# Reshaping a nanobody against a mitochondrial import subunit

The target, a mitochondrial import inner membrane translocase subunit from Eurotiomycetidae (possibly one domain of it): MDQSLDVSKLSDADKKELSQHLQNESQKAAIQQNVHHLADTCWKKCITSKITSGRLDKNEEACASNCVDRWMDTNLAVLKHLETLQRQ

The starting binder, a 121-residue nanobody: QVQLVESGGRLVQTGGSLRLSCAASGDTSSINQVGWFRQAPGKEREFVAAIISILGRTYYADSVAGRFTISRDNAKNTVALQMNSLKPEDTAIYYCAALVGFRLRELKLYWGQGTQVTVSS

A model of the two together, with the target as the first chain:
């Protein structure tokens, strides 16, 4: 599918610029994938009835907000837990 | 493989301010969050602050809440810790840590070498 980019024809400055761009694009893609993952997880948990309008009702909105908050808190707990394990 | 380098640690007076920086390099695309930990002589390492890459949510230990601010500079791929109203109790080696990965089975925690902060009375 992709045609190989011939990096041997790029200057050192161009190689650095290309590398920085590829890193930025890769980071954007990883973040987007994880936002979609979070949204999908919270949707499945919170949207259990038929959608009759283009808006979440009060209960659905509260559930989604809580789901995101709990997910974020879990991520912090994982950081703290892994730090504790690496002490010993 | 992520490399972290802390900078900015120095001697400051009580009530002073200091800004620490954590520069990340290598394969930084999957950094999930960056945290700061500190260890005073004879004490266990303790959590200070973290910023999660998704939505940029920040967390602080109770002992530093309201005095320290963690922030991210995406253009420089750095995370900063602004420390205000410093107390002698804040004297410690400050370590930057990066949690890399987004799936539990793939998580890896990387550490910098630490930067010394000393707060004199």
């Amino acid at each position: 599918m992709d045609q190989s980019l011939d990096v041997s024809k790029l200057s050192d400055a161009d190689k650095k610029e290309l590398s920085q761009h590829l890193q930025n694009e890769s980071q954007k893609a990883a973040i987007q994938q994880n936002v979609h993952h979070l949204a999908d997880t919270c949707w499945k948990k919170c949207i259990t009835s038929k959608i009759t309008s283009g808006r979440l009702d009060k209960n659905e909105e509260a559930c989604a907000s809580n789901c995101v908050d709990r997910w974020m808190d879990t991520n912090l707990a994982v950081l703290k837990h892994l730090e504790t394990l690496q002490r010993q | 493989q992520v490399q972290l380098v802390e900078s900015g640690g120095r001697l400051v007076q009580t009530g002073g301010s200091l800004r620490l920086s954590c520069a990340a390099s290598g394969d930084t695309s999957s950094i999930n969050q960056v945290g700061w930990f500190r260890q005073a002589p004879g004490k266990e390492r303790e959590f200070v602050a973290a910023i999660i890459s998704i939505l940029g949510r920040t967390y602080y230990a109770d002992s530093v809440a309201g005095r320290f601010t963690i922030s991210r500079d995406n253009a420089k791929n750095t995370v900063a810790l602004q420390m205000n109203s410093l107390k002698p109790e804040d004297t410690a080696i400050y370590y930057c840590a990066a949690l890399v990965g987004f799936r539990l089975r793939e998580l890896k925690l990387y550490w910098g070498q630490g930067t010394q902060v000393t707060v004199s009375s």

The site is helical and draws on two stretches of the target, Gln20 to Leu38 and Val68 to Arg87. At the start, the binder's CDR2 gathered around target Met72, CDR1 reached Gln23, Gln27 and Asn75, and CDR3 and the framework covered Leu79 through Arg87. Numbering runs sequentially along each chain rather than following an antibody scheme.

Every structure and binding effect here was computed, and none was measured. Each step changed the parent sequence, meaning the best design up to that point.

## Step 1: Asn32His/Ala50Met

In the binder's CDR1, Asn32 hydrogen-bonded to target Asn75, while Ala50 in CDR2 only grazed target Leu76 and Leu79. The predicted effect of Asn32His/Ala50Met, judged against the parent sequence, was a reduction in binding. The variant could not be placed reliably on the target. Both replacements added bulk, so either may have caused crowding.

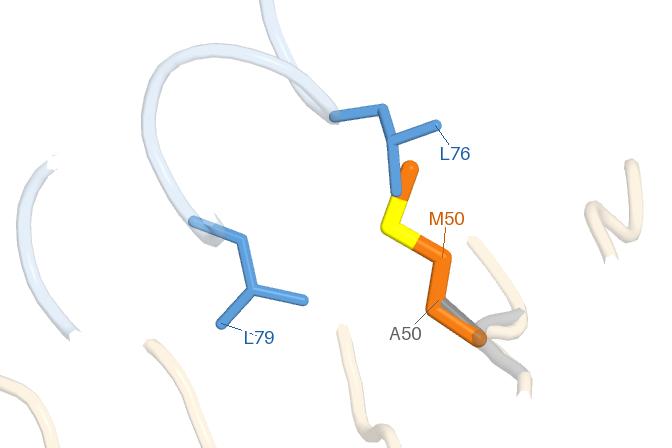
Ala50Met beside target Leu76 and Leu79, with the old side chain gray, the new one orange and target residues blue. Each close-up shows one of several predicted models, with close polar atoms joined by dashes; the text goes by what most predictions agree on, which may be fewer bonds.

## Step 2: Ser29Leu/Leu99Arg

Ser29 in CDR1 rested against target Gln27, and Leu99 in CDR3 against target Leu79. Following Ser29Leu/Leu99Arg, the modelled complex showed impaired binding, with no dependable arrangement. Putting a charge against a leucine is a plausible cost, though it cannot be separated from the enlargement at position 29.

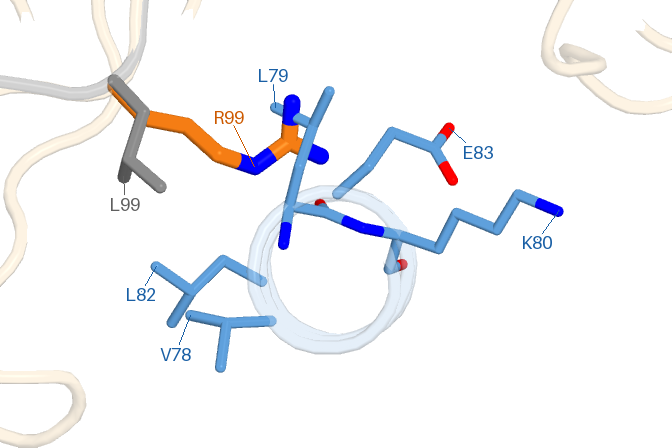
Leu99Arg with target Val78, Leu79, Lys80, Leu82 and Glu83.

## Step 3: Leu109Gly

Leu109 in CDR3 lay across target Leu82, Glu83 and Gln86. With Leu109Gly, predicted affinity decreased relative to the parent sequence, and the binder's position became uncertain. Glycine has no side chain to cover that surface, and it may also have loosened the loop.

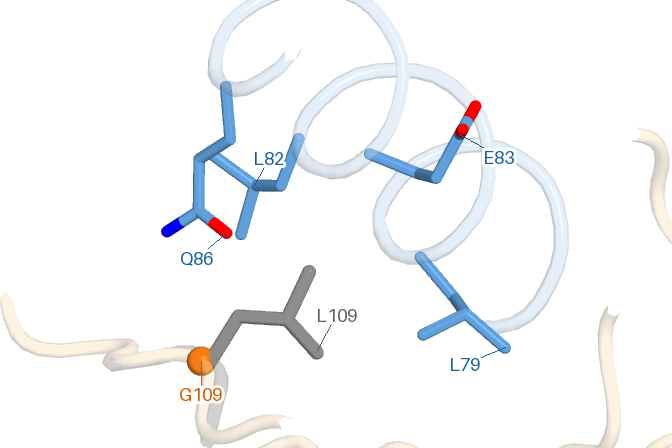
Leu109Gly with target Leu79, Leu82, Glu83 and Gln86.

## Step 4: Leu55Asn

Leu55 in CDR2 made a nonpolar contact with target Met72. With Leu55Asn in place, the binder was predicted to bind worse, and no clear binding mode emerged. Asparagine is similar in size, but its polar amide is probably a poor partner for methionine.

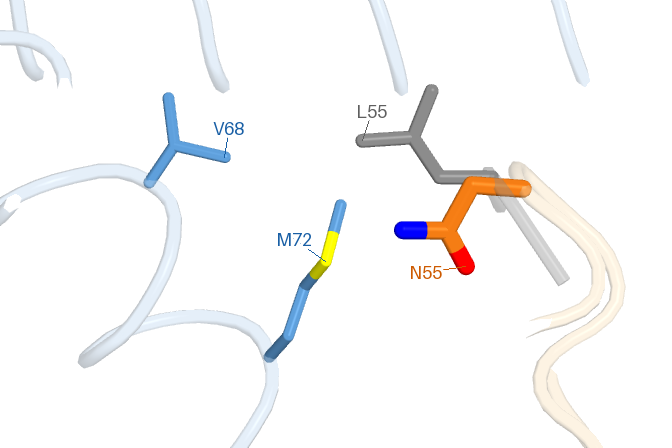
Leu55Asn near target Val68 and Met72.

## Step 5: Tyr59Trp

Tyr59 in CDR2 leaned on target Met72, Asp73 and Leu76, and hydrogen-bonded to the backbone of Met72 and Asp73 and to the Asp73 side chain. The expected effect of Tyr59Trp was weaker binding. The complex could not be modelled with certainty. Tryptophan is aromatic too, but it is larger and lacks the hydroxyl that likely anchored those bonds.

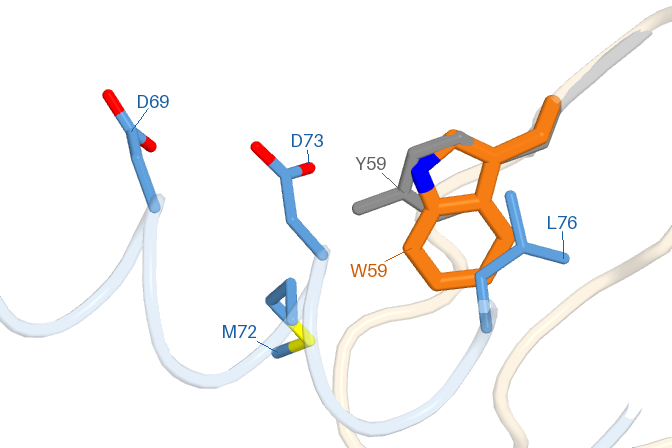
Tyr59Trp with target Asp69, Met72, Asp73 and Leu76.

## Step 6: Leu109Ile

Leu109Ile swapped an isomer into the CDR3 position covering target Leu82, Glu83 and Gln86. Its computed effect was a reduction in binding, without a trustworthy placement. Isoleucine is just as hydrophobic but branches closer to the backbone. Taken with the glycine result, this suggests that leucine's particular shape mattered.

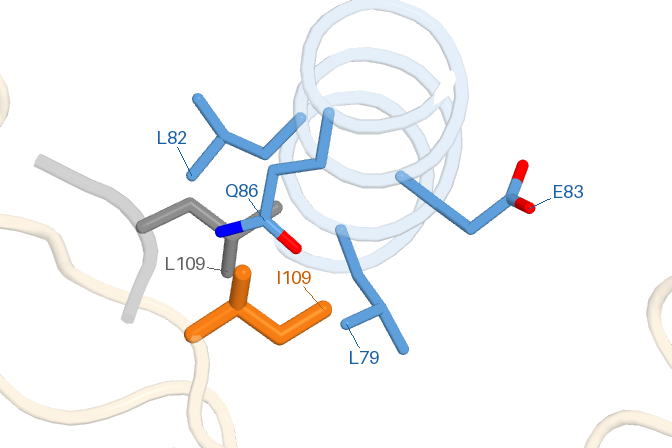
Leu109Ile with target Leu79, Leu82, Glu83 and Gln86.

## Step 7: Asn32Tyr

Asn32Tyr put a large ring in place of the CDR1 amide that bonded to target Asn75. The modelled complex showed impaired binding and no well-defined orientation. Tyrosine can form hydrogen bonds, but its hydroxyl probably sat too far out to reproduce this one.

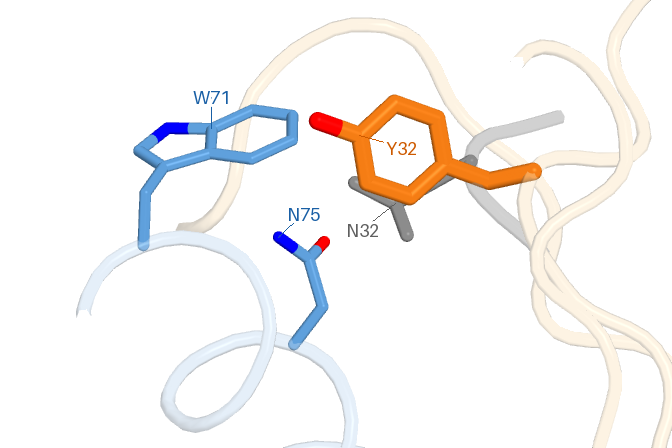
Asn32Tyr near target Trp71 and Asn75.

## Step 8: Gln33Ser

Gln33 in CDR1 hydrogen-bonded to the backbone of target Asn75 and touched target Leu79. With Gln33Ser, predicted affinity roughly matched that of the parent sequence, which was retained. Serine lost the bond and only brushed Leu79. However, binder Ile52 now met target Asn75, and binder Leu99 and Leu107 met target Val78, which may have compensated.

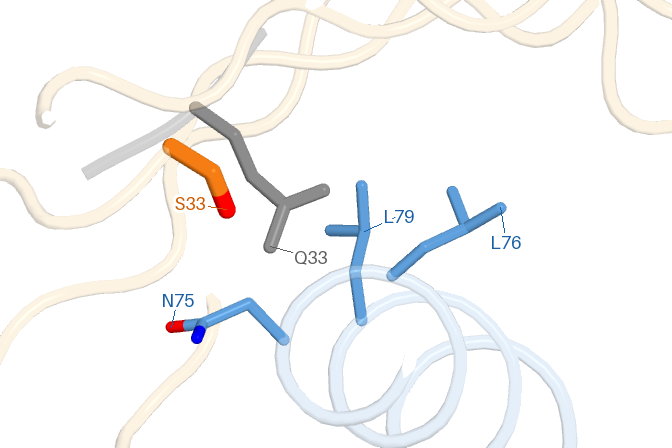
Gln33Ser with target Asn75, Leu76 and Leu79.

## Step 9: Leu99Tyr

Leu99Tyr changed the CDR3 side chain lying against target Leu79. With it in place, the binder was expected to bind worse, and its location on the target was unresolved. Tyrosine, like the arginine tried earlier, is larger and more polar than leucine, so this spot may prefer a compact nonpolar group.

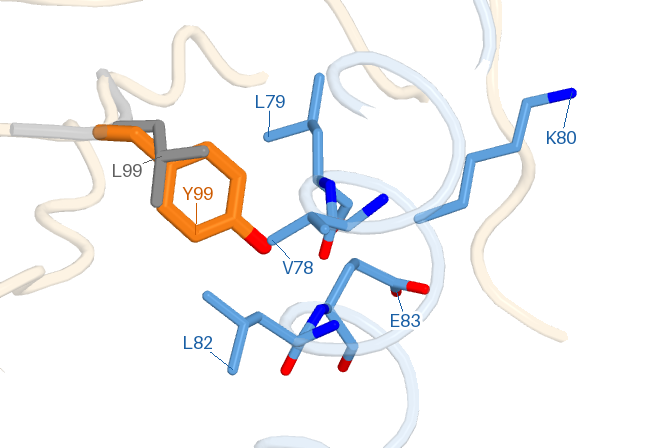
Leu99Tyr with target Val78, Leu79, Lys80, Leu82 and Glu83.

## Step 10: Tyr59Arg/Arg103Tyr

Tyr59 held the CDR2 hydrogen bonds to target Met72 and Asp73, whereas Arg103 in CDR3 had no lasting target contact. The predicted effect of Tyr59Arg/Arg103Tyr was weaker binding, with no convincing complex. Arginine might pair with an aspartate, but it likely cannot copy tyrosine's combination of ring and hydroxyl. The replacement at 103 may also have contributed.

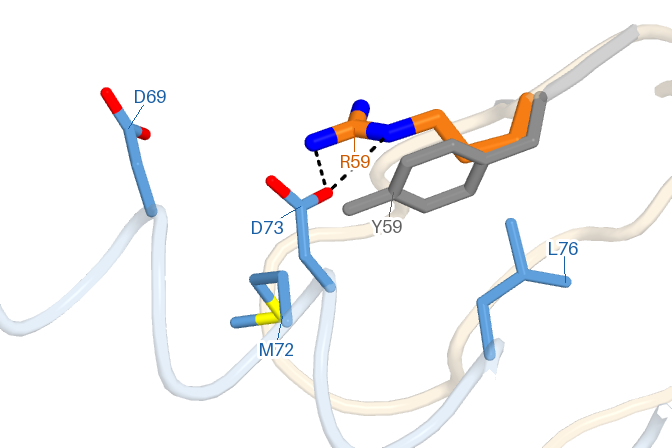
Tyr59Arg with target Asp69, Met72, Asp73 and Leu76.

## Step 11: Leu107Ala

Leu107 in CDR3 made only glancing contact with target Val78 and Leu82. The computed effect of Leu107Ala was a large improvement in binding, and the variant became the parent sequence.

Alanine itself just skimmed Leu82, but binder Leu104 now settled against target Asn75 and Val78. An unfavorable approach between binder Arg45 and target Arg87, both positive, disappeared, as did the contact between binder Leu99 and target Leu79. Trimming a side chain that did little may have let the loop seat better.

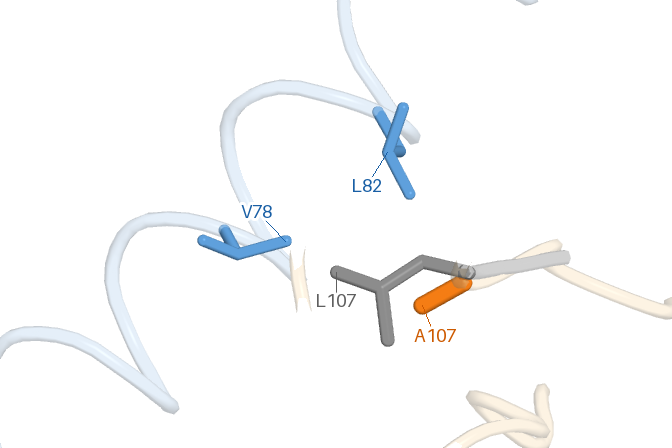
Leu107Ala beside target Val78 and Leu82.

## Step 12: Thr28Arg/Ser30Gly

In CDR1, Thr28 lightly touched target Gln23 and Gln27, and Ser30 had no consistent partner. Following Thr28Arg/Ser30Gly, the modelled complex showed improved binding, and both replacements were carried forward.

Arg28 hydrogen-bonded to target Asn24 and Gln27, and its backbone bonded to Gln23, a role that binder Gly26 gave up. Binder Ile54 reached target Val35, and Leu99 regained target Leu79. A long hydrogen-bond donor plausibly suits this amide-rich patch. Gly30 made no steady contact but could have helped the loop bend, so the credit cannot be divided.

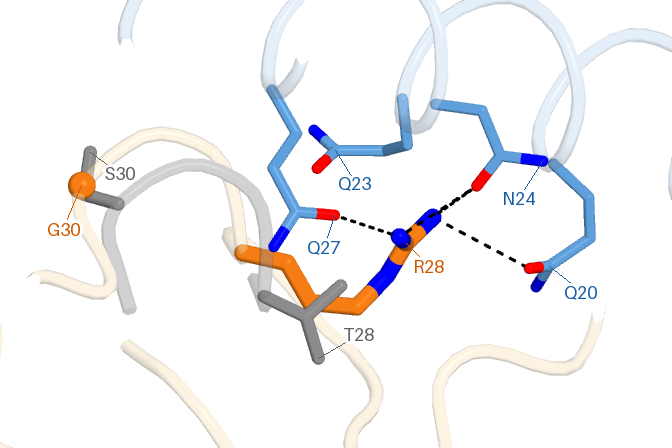
Thr28Arg/Ser30Gly with target Gln20, Gln23, Asn24 and Gln27.

## Step 13: Ser29Thr/Arg57Phe

Ser29 in CDR1 now lay against target Ser26. Arg57 in CDR2 formed a salt bridge with target Asp69 and flanked Met72. With Ser29Thr/Arg57Phe, predicted affinity fell far below that of the parent sequence, and no reliable placement was found. Phenylalanine cannot keep the salt bridge, a likely cost, although the branched threonine may also have fitted poorly.

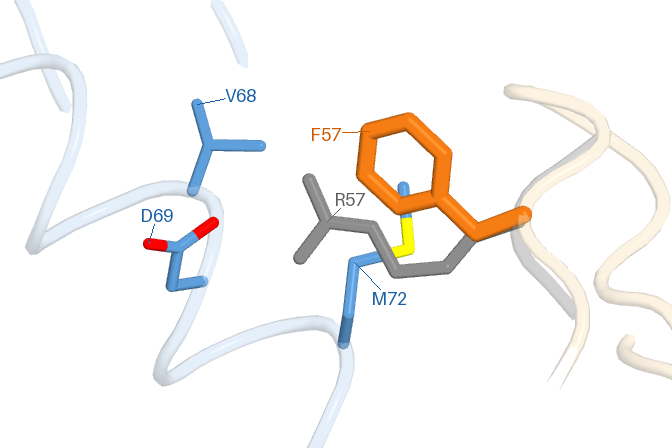
Arg57Phe with target Val68, Asp69 and Met72.

## Step 14: Asn32Ile

Asn32Ile made the CDR1 partner of target Asn75 nonpolar. With it in place, the binder was predicted to bind far worse.

Isoleucine only grazed target Asn34 and Asn75, and the hydrogen bond was gone. Binder Ile52 picked up target Asn75, but binder Arg28, Leu99 and Phe102 lost contacts with target Gln27, Leu79 and Asn34, respectively. The small amide may have helped position the surrounding loops.

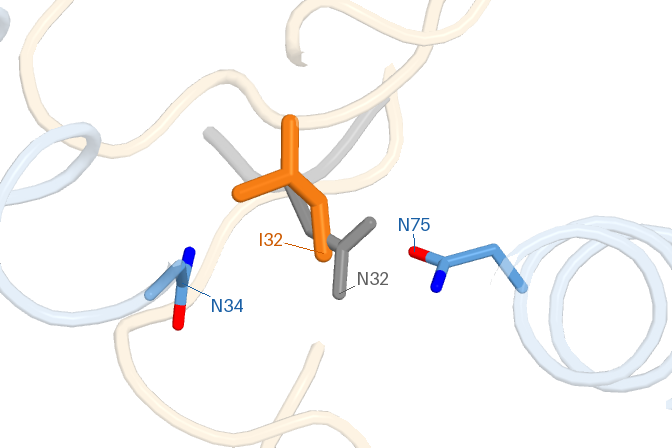
Asn32Ile near target Asn34 and Asn75.

## Step 15: Ile54Val

Ile54 in CDR2 nestled against target Asn34, Val35 and Trp71. The expected effect of Ile54Val was stronger binding, and this variant became the parent sequence. Valine kept all those partners despite being a carbon smaller, and neighboring binder Leu55 gained contact with target Val35. The shorter side chain probably let the loop sit more snugly.

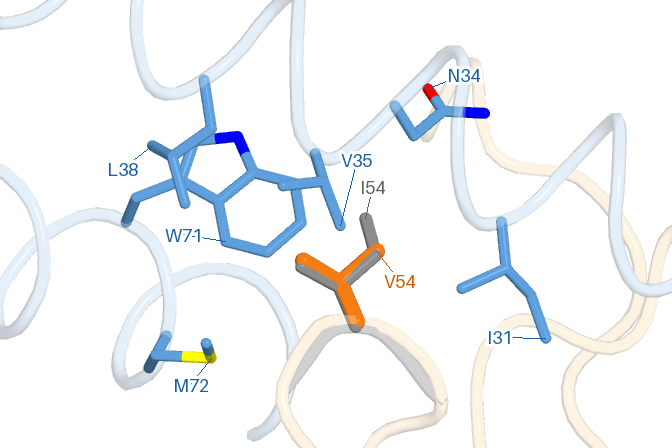
Ile54Val with target Ile31, Asn34, Val35, Leu38, Trp71 and Met72.

## Step 16: Ser53Arg/Leu104Ile

Ser53 in CDR2 touched target Ile31, and Leu104 in CDR3 spanned target Asn75 and Val78. The computed effect of Ser53Arg/Leu104Ile was a large reduction in binding.

Arg53 still touched Ile31, while Ile104 kept Val78 but lost Asn75. Binder Val54 and Leu109 gained target Met72 and Leu79, respectively, yet binder Arg28 lost its bonds to target Gln23, Asn24 and Gln27. The bulky arginine may have displaced CDR1, but neither replacement was tested alone.

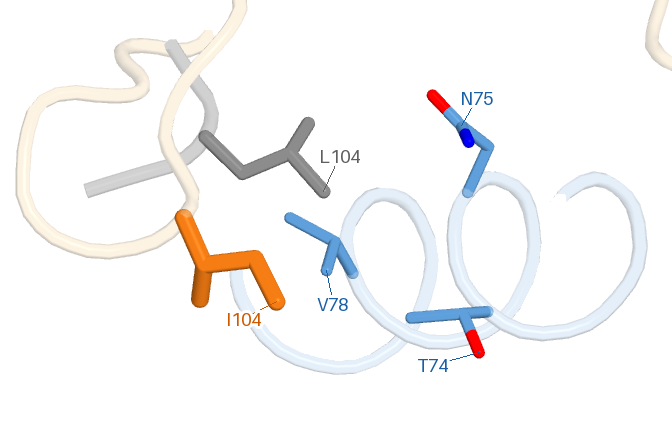
Leu104Ile with target Thr74, Asn75 and Val78.

## Step 17: Gly35Asp/Val54Leu

Gly35 in CDR1 was in faint contact with target Leu79, and Val54 in CDR2 fitted against target Asn34, Val35 and Trp71. Following Gly35Asp/Val54Leu, the modelled complex showed severely impaired binding and no dependable geometry. Aspartate may have buried a charge beside Leu79, and leucine restored bulk where less had been favored. Either could explain the result.

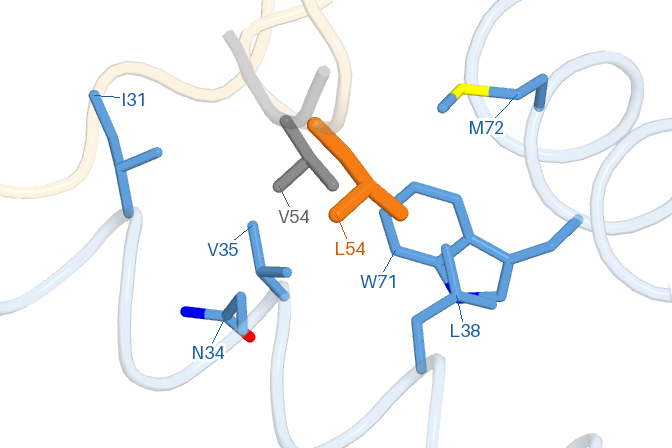
Val54Leu with target Ile31, Asn34, Val35, Leu38, Trp71 and Met72.

## Step 18: Arg28Tyr/Asn32Tyr

In CDR1, Arg28 by now hydrogen-bonded to target Gln20, Asn24 and Gln27, and through its backbone to Gln23, while Asn32 bonded to target Asn75. With Arg28Tyr/Asn32Tyr, predicted affinity dropped far below that of the parent sequence.

Tyr28 kept the backbone bond and leaned on Gln23, and Tyr32 rested on target Asn34, but the side-chain hydrogen bonds at both positions vanished. Binder Ser29 and Leu55 also lost target Ser26 and Val35, respectively. Fresh contacts from binder Gln33 and Ile52 to target Asn75, and from Val54 to target Met72, apparently did not compensate. Asn32Tyr had already been unfavorable alone, so the share of Arg28Tyr is unclear.

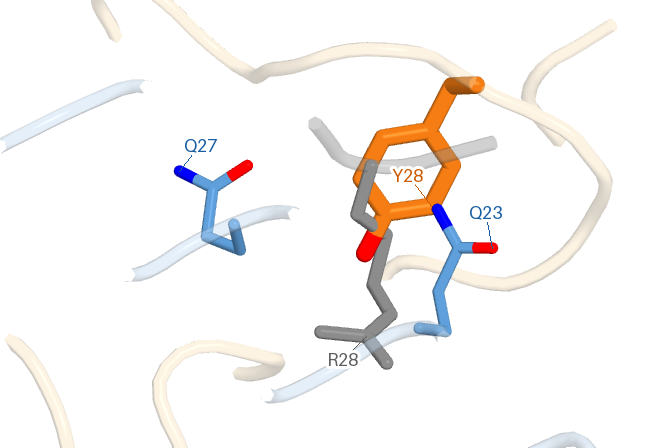
Arg28Tyr beside target Gln23 and Gln27.

## The resulting design

The best design came from step 15 and carried Thr28Arg/Ser30Gly/Ile54Val/Leu107Ala. It was predicted to bind far better than the start, with a confidently modelled interface.

Its sequence: QVQLVESGGRLVQTGGSLRLSCAASGDRSGINQVGWFRQAPGKEREFVAAIISVLGRTYYADSVAGRFTISRDNAKNTVALQMNSLKPEDTAIYYCAALVGFRLREAKLYWGQGTQVTVSS

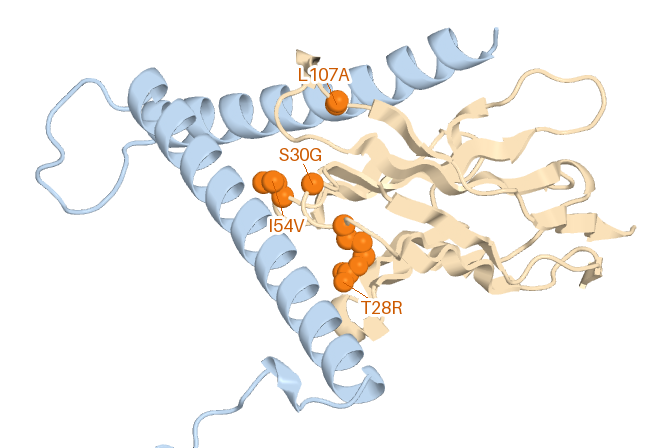
The whole final complex, with the target pale blue, the binder pale orange and side chains that differ from the start as orange spheres.

## What this target wants from a binder

The predictions favor hydrogen-bonding side chains of the right reach at the polar patches: binder Asn32 against target Asn75, Tyr59 against the Met72 backbone and Asp73, and Arg28 against Gln20, Asn24 and Gln27. Binder Arg57 supplies a positive charge for target Asp69. The evidence for both arginines comes from paired replacements, while Gln33 could shrink to serine with little predicted change.

Over the nonpolar surface, they favor moderate aliphatic side chains: binder Val54 and Leu55 around target Val35, Trp71 and Met72, Leu99 and Leu104 along Val78 and Leu79, and Leu109 at Leu82. Alanine is preferred to leucine at binder position 107.

The framework also carries part of the modelled interface, though it was never varied. Binder Phe37, Phe47 and Trp111 cover target Leu76 through Gln86, binder Glu44 and Arg45 form salt bridges with target Arg87 and Glu83, respectively, and binder Arg72 bonds to target Gln27.

The predictions argue against bulky or nonpolar residues at binder position 32, polar ones at 55, larger and more polar ones at 99, and giving up Tyr59 or Leu109, even for a close relative.